Substitution by substitution: a minibinder for a PilZ domain protein

The starting design is a helical minibinder of 65 residues, modelled against a PilZ domain-containing protein from Pseudomonadota. All the structures and binding outcomes here come from computation, and none has been measured.

Target, possibly one domain of a longer protein: MSQEFRRARRRKAHEPIPVTDAMTGEVIGQIGNLSESGMLLLANQPLVNDALYQFRFPLEAPDGRPSELEIGAHLLWSDEAQAPGQHWIGFRFIGQGEAQLRQLRAWVKAPGSQYA

Starting binder: MSKKEIILENLKKMKEFLKSIKDKSEEVEKLIKKVEKYQKNPELLDDKKALYELRRPFFEIKLKQ

Folding the sequences together gives this model.
């Protein structure tokens, strides 16, 4: 069996990338890190455990063009962050299609990225 | 767009999707009525529990299609 299969890398977001709840238009936090299959969110408010969300956030295309991703996500876990009122929240993406996966992969593997 | 306008637009899209389903189950019919309730009073979705209880069954139905 090939040893080439690996878990998806999680690229750290060193600049703030705001995450919007697509249902309400409310900015609920910023990306901590991102992979093709999930997201670590630094949320500015508590979210509902085990809930399904639709998120929207900007991702720069490989050619530097601004782009936006809208994607479903399942809340897997949540921990209080060091700062009061902030929470580290782990999500798994759901319902993503080929275009969203391509966009995520391109961002995650961009040259110069730092990984978690 | 205001938060209320965004919520109403999404409720409209949700209802259009649910009404388009062939052979609607009891679960789908119940969810349509819940969407219509929130269309009349969208501020009720400021409650995160209410939003979750609306959003979860909708995604589950959508993923089955």
């Amino acid at each position: 069996m090939s040893q080439e299969f690996r878990r998806a890398r999680r690229r750290k977001a060193h600049e703030p990338i705001p995450v919007t709840d697509a249902m309400t238009g409310e900015v609920i936090g910023q990306i901590g890190n991102l992979s093709e299959s999930g997201m670590l969110l630094l949320a500015n408010q508590p979210l509902v455990n085990d809930a399904l969300y639709q998120f929207r956030f900007p991702l720069e295309a490989p050619d530097g063009r601004p782009s936006e991703l809208e994607i479903g996500a399942h809340l897997l876990w949540s921990d209080e962050a060091q700062a009061p009122g902030q929470h580290w929240i782990g999500f798994r993406f759901i319902g993503q299609g080929e275009a969203q996966l391509r966009q995520l992969r391109a961002w995650v593997k961009a040259p110069g990225s730092q990984y978690a | 767009m205001s938060k209320k306008e965004i919520i109403l637009e999404n409720l409209k899209k949700m209802k259009e999707f649910l009404k388009s389903i062939k052979d609607k189950s009891e679960e789908v019919e119940k969810l349509i009525k819940k969407v219509e309730k929130y269309q009349k009073n969208p501020e009720l979705l400021d409650d995160k529990k209410a939003l979750y209880e609306l959003r979860r069954p909708f995604f589950e139905i959508k993923l089955k299609q």

The binder uses its first and fourth helices. Helix 1 lies along a target loop, with K3, I6 and I7 against target T24, and L11 and M14 against target M23. Binder N10 hydrogen-bonds to the loop's backbone at A22 and M23.

Helix 4 crosses the neighboring strands. Here binder K48 hydrogen-bonds to target Q45, L51 joins the cluster around target M23, and Y52 rests on target V48 and A51. Further along, binder R55 forms a salt bridge with target D21, while R56 and F59 lean on target L52. All substitutions below are in the binder.

1. With R55Q and F59M, the mutant comes out behind the starting design in the prediction. R55 pairs with target D21, and F59 covers target L52, Y53 and Q54. Glutamine gives up the charge and methionine the ring, but the mutant has no reliable placement on the target to show which change matters.

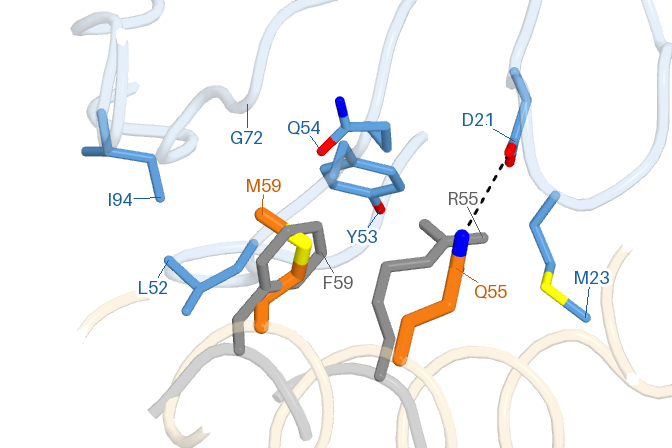
R55Q and F59M beside target D21, L52, Y53 and Q54, with old side chains gray, new ones orange and target residues blue. Here and below, any dashes link polar atoms that lie close in one sampled model; the text counts only contacts that most of the models share.

2. I6V, K13E and E29K, also made on the starting design, reduce predicted binding. I6 lies against target T24 and G25, and valine shortens it by a carbon. The charge reversals fall at positions without lasting target contact. The modelled complex is too uncertain to reveal the cause.

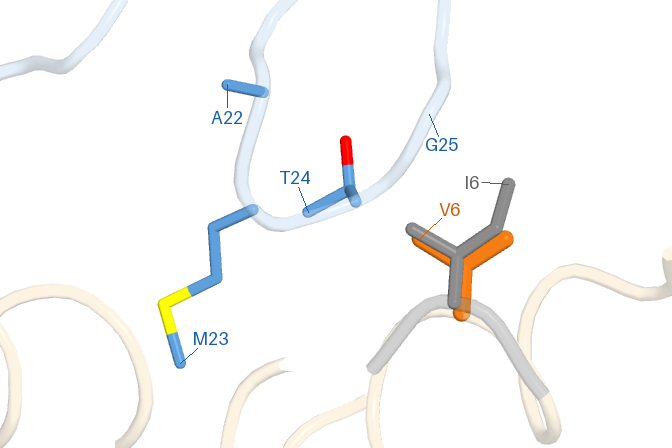
I6V beside the target loop from A22 to G25.

3. Combining I6V, F58Y and F59M gives a large predicted gain. V6 keeps the contacts with target T24 and G25, and M59 stays on target L52 and Y53 while leaving Q54. Position 58 makes no steady contact before or after. Elsewhere, binder R55 gains a hydrogen bond to the backbone of target L52, and binder L63 reaches target I94. Flexible methionine may let helix 4 settle better, though no substitution is tested alone. All three are carried forward in the best design so far.

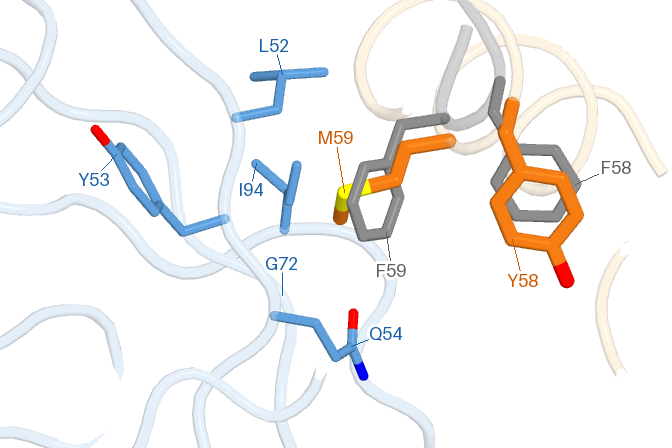
F59M and F58Y, shown with target L52, Y53, Q54 and I94.

4. Adding K4R and K48I to this new design makes predicted affinity much lower. Position 4 stays clear of the target. K48 hydrogen-bonds to target Q45 and the backbone of P46, whereas isoleucine offers only a nonpolar contact with target V48. Binder R55 also loses its backbone bond and M59 leaves target Y53, suggesting that helix 4 sits less well in this combination.

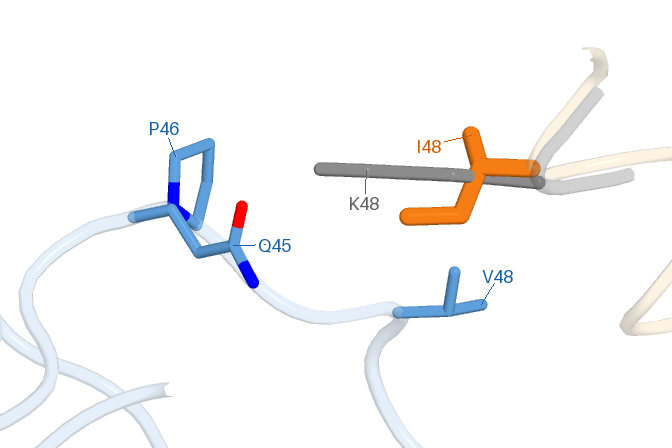
K48I next to target Q45, P46 and V48.

5. The mutant carrying V6I, L11I and K48I is predicted to bind far more weakly than the best design so far. No dependable arrangement emerges for it. K48's hydrogen bonds are no longer possible, and L11, which touches target M23, becomes a residue that branches closer to the backbone. Either could contribute, as could the extra carbon at position 6.

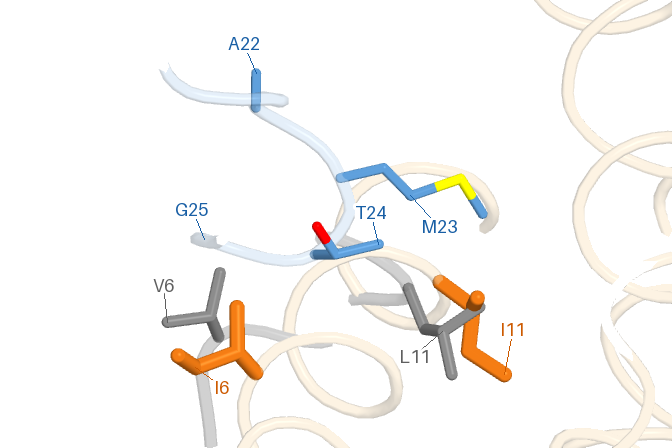
V6I and L11I along target A22, M23, T24 and G25.

6. L51V with M59L brings a predicted loss. V51 still touches target M23 and adds T24, while L59 meets target L52 and Y53 as methionine does. The losses lie elsewhere: binder L11 leaves target M23, and binder K48 loses its hydrogen bonds. Even conservative hydrophobic swaps, it seems, can shift other parts of an interface.

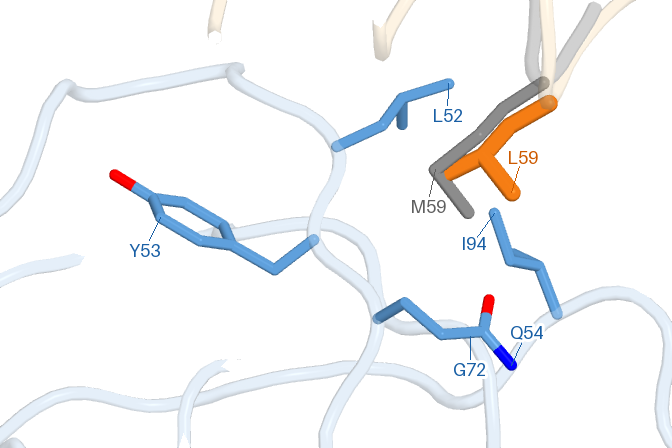
M59L with target L52, Y53, Q54 and I94.

7. Predicted binding is sharply reduced by V6E and E60F. V6 rests on target T24 and G25, and E60 only grazes target L52. The substitutions put a charge at the first site and a bulky ring at the second. With the binder's position unresolved, their effects cannot be separated.

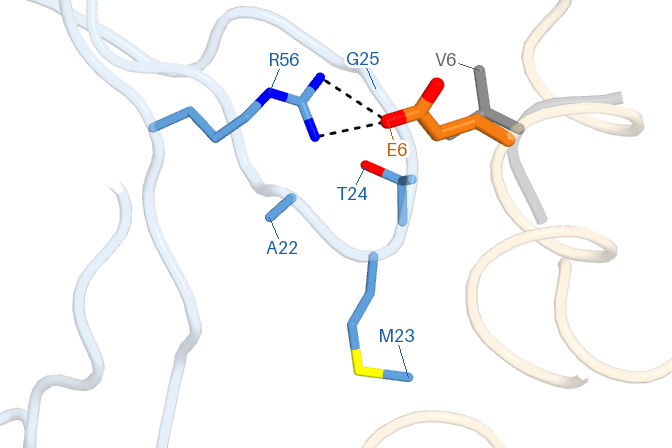
V6E near target T24, G25 and R56.

8. K3H and K48T put the mutant far behind in the prediction. K3 lies against target T24, and K48 reaches target Q45 and P46. Both replacements are shorter and largely uncharged. Reduced reach may matter, but there is no trustworthy model of the new contacts.

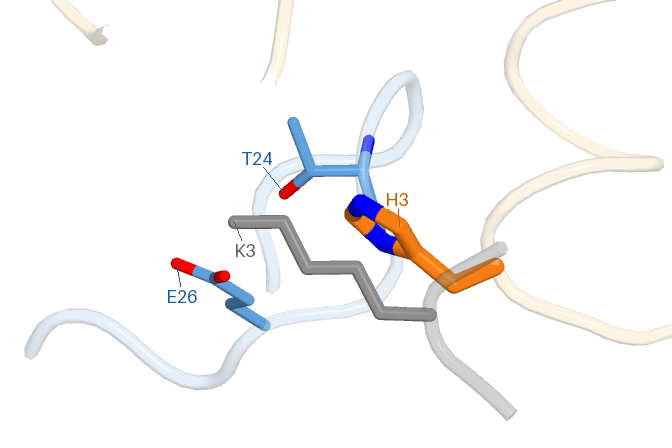
K3H beside target T24 and E26.

9. D46K and R55Y produce a large predicted loss. D46 has no regular partner on the target, while R55 engages target D21, Y53 and the backbone of L52. Tyrosine cannot form the salt bridge, and its rigid ring may struggle to reproduce the backbone bond. Where this mutant would sit is unclear.

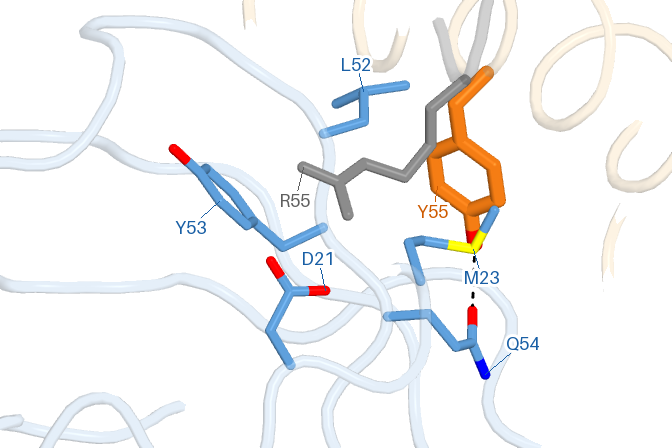
R55Y among target D21, M23, L52 and Y53.

10. With K3D and L51F, predicted affinity is much lower. D3 only brushes target T24 and G25, where lysine lies along T24. F51 keeps the contact with target M23 and adds T24, but binder N10 loses its bond to the M23 backbone and binder L11 loses its contact there. Binder K48 trades its bond to target P46 for a salt bridge with E26. The larger ring may crowd the loop away from helix 1, although the charge reversal could also contribute.

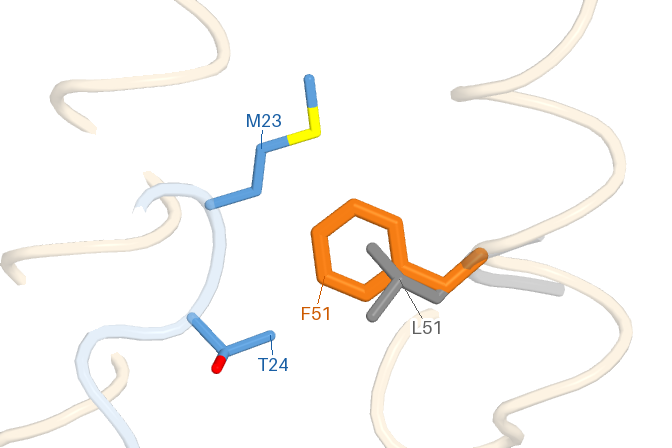
L51F next to target M23 and T24.

11. The V6N and L63V mutant is predicted to bind more weakly. N6 touches target T24 and G25 just as valine does, and shortening position 63 moves its contact from target I94 to G95. Both changes plausibly bury less hydrophobic surface, even though the interface otherwise looks the same.

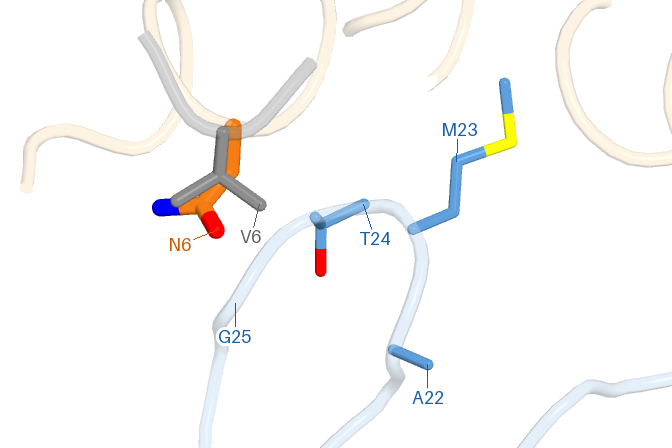
V6N alongside target M23, T24 and G25.

12. L11V, R55H and L63A greatly reduce predicted binding. Each shortens a side chain that reaches the target: L11 to M23, R55 to D21 and L52, and L63 to I94. Trimming them together may leave gaps along both helices, though the prediction settles on no clear complex.

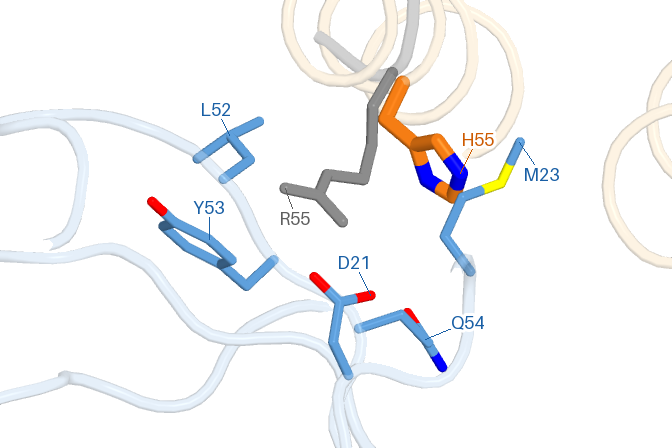
R55H, with the mutant laid onto the earlier design's pose, near target D21, L52 and Y53.

13. I7M, N10M and E60I come out far behind the best design so far in the prediction. Position 7 loses its light contact with the target loop, and position 60 still only skims target L52. M10 touches target M23, but its side chain cannot donate asparagine's hydrogen bonds to the A22 and M23 backbone. Binder K3 and L11 also leave the loop. New packing from helix 4 apparently does not make up for a looser helix 1.

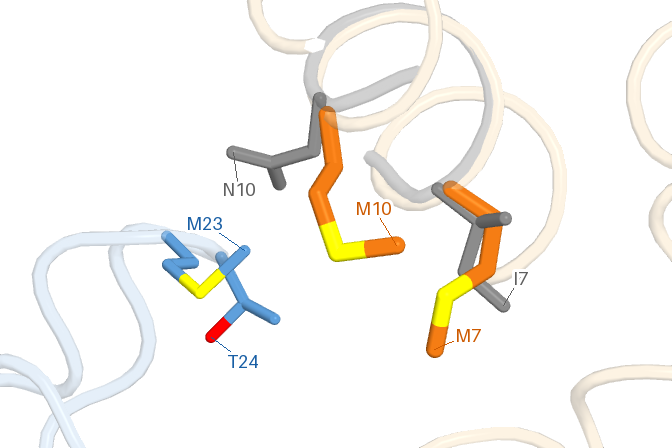
N10M and I7M by target M23 and T24, with the old binder laid onto the new pose.

14. A large predicted loss follows from V6I, L31F and K48F. V6 sits on the target loop, L31 lies outside the interface, and K48 makes hydrogen bonds that phenylalanine cannot. Added bulk might disturb the interface or the binder's own packing, but the mutant is not placed firmly enough to tell.

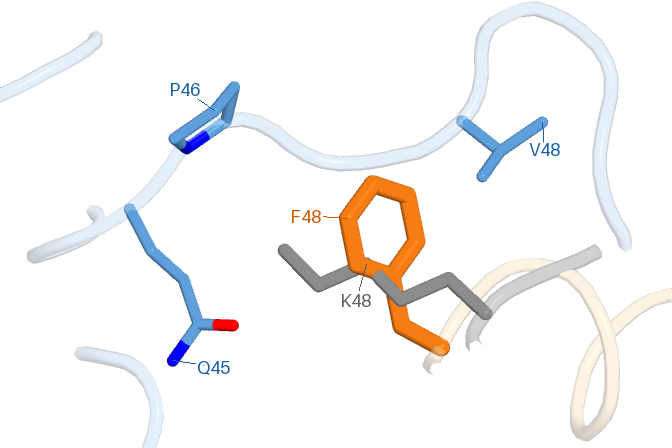
K48F near target Q45, P46 and V48, with the mutant overlaid on the earlier design's pose.

15. Predicted affinity is far lower with N10F, M14V and E60V, and no convincing complex forms in the model. E60 is marginal to the interface, but N10 and M14 both meet target M23. As in mutant 13, a nonpolar residue replaces the asparagine that bonds to the loop backbone. That suggests those bonds matter, though neither mutant isolates them.

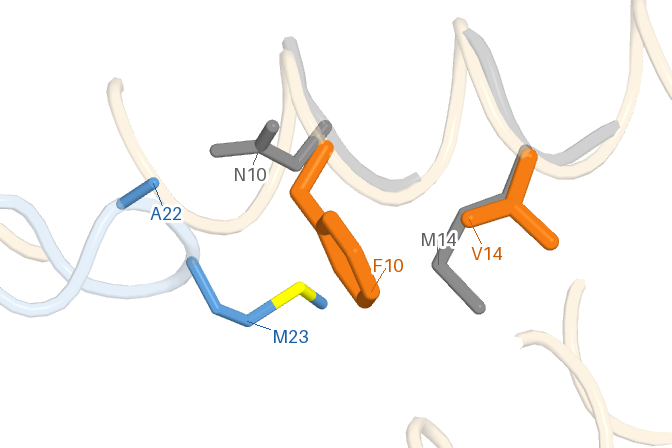
N10F and M14V beside target A22 and M23, with the mutant superimposed on the earlier design's pose.

16. With L11Q, R55K and L63S, the binder is predicted to bind much more weakly. The leucines touching target M23 and I94 both become polar, and the new contacts cannot be read with confidence. Lysine keeps the positive charge at position 55, so that charge alone appears insufficient to hold this combination in place.

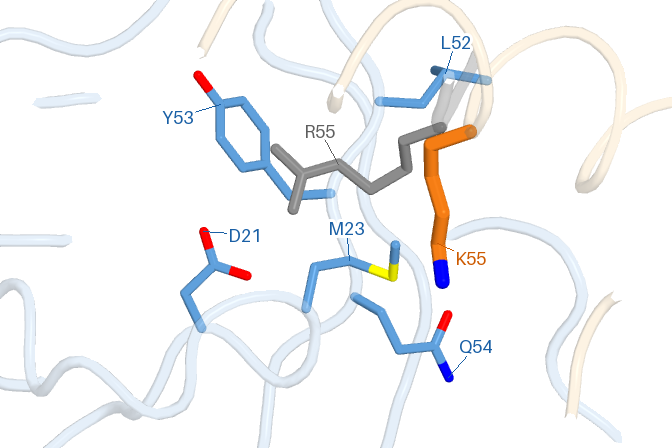
R55K with target D21, M23, L52 and Y53.

17. V6E, A50K and R55Y reduce predicted binding. E6 keeps valine's loop contacts and adds a salt bridge to target R56, while position 50 stays off the target. Y55 spreads over target M23, L52, Y53 and Q54 without arginine's salt bridge or backbone bond. Binder Y52 now hydrogen-bonds to target D21, but binder L11 and M14 both lose target M23. The new polar pairings may be worth less than the bonds and hydrophobic packing given up.

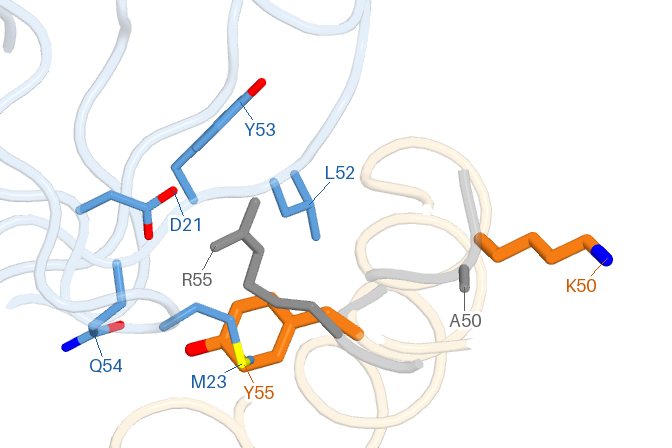
R55Y and A50K, shown with target D21, M23, L52, Y53 and Q54.

18. I7K, L11R and R56A cause a steep predicted loss. I7 and L11 sit by target M23, whose nonpolar side chain is probably a poor neighbor for new charges. Alanine also removes the side chain through which binder R56 touches target L52 and bonds to the backbone of D50. Without a reliable placement, these explanations remain tentative.

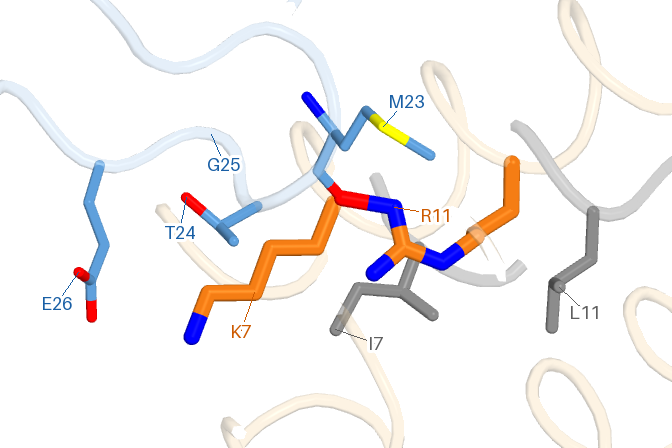
I7K and L11R along the target loop from M23 to E26.

19. K48I with R55Q is predicted to bind far more tightly than the best design so far, and both are kept. I48 gives up lysine's hydrogen bonds and only grazes target V48. Q55 loses the salt bridge to target D21, but keeps the bond to the L52 backbone and rests against M23. Binder Y52 now hydrogen-bonds to target D21 and touches Y53, while binder L11 and L63 lose their contacts. Plausibly, the smaller glutamine lets tyrosine take over at D21 without sacrificing the backbone bond. Both substitutions also appear in earlier predicted losses, so their value seems to depend on what accompanies them.

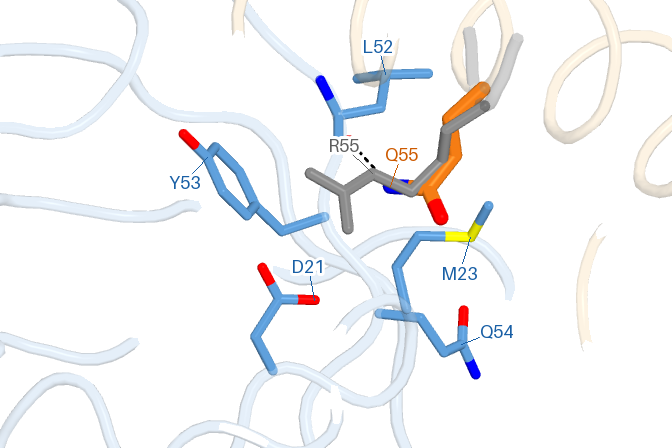
R55Q among target D21, M23, L52 and Y53.

Mutant 19 is the best design overall. It carries I6V, K48I, R55Q, F58Y and F59M, has a confidently modelled interface, and comes out far ahead of the start in the prediction.

Final binder: MSKKEVILENLKKMKEFLKSIKDKSEEVEKLIKKVEKYQKNPELLDDIKALYELQRPYMEIKLKQ

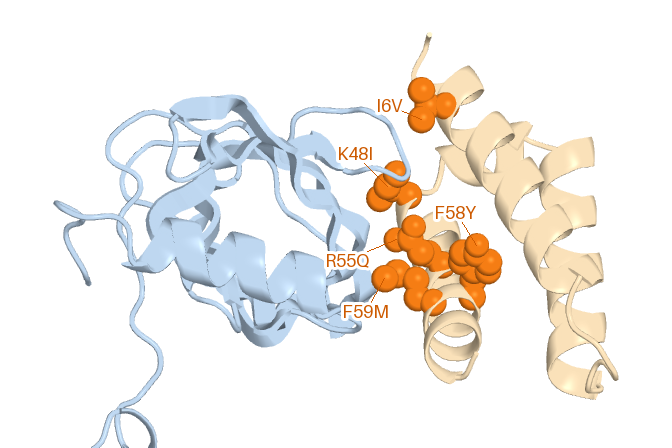
The whole final complex, with the target pale blue, the binder pale orange and side chains that differ from the start as orange spheres.

At the target's A22 to E26 loop, the predictions favor hydrogen bonds to the backbone surrounded by nonpolar packing. Asparagine at binder position 10 supplies the bonds, while binder M14 and L51 flank target M23. Modest hydrophobic side chains at binder positions 6 and 7 cover target T24, and lysine at position 3 can pair with target E26.

On the strands, they favor tyrosine at binder position 52 bonding to target D21, with glutamine at 55 holding the backbone of target L52. That arrangement comes together with isoleucine at 48, whose slight contact does not explain its role. Arginine at binder position 56 pairs with target D50, and flexible, nonpolar methionine at 59 covers target L52 and Y53. Binder Y58 is retained without evidence of a benefit of its own.

The predictions disfavor combinations that make binder position 10 nonpolar, put polar or charged residues at 11, resize L51, or place a ring at 55. Because every mutant changes several residues, these are patterns rather than isolated effects. They suggest that this target rewards backbone hydrogen bonds and a well-covered M23 more consistently than added bulk or extra salt bridges.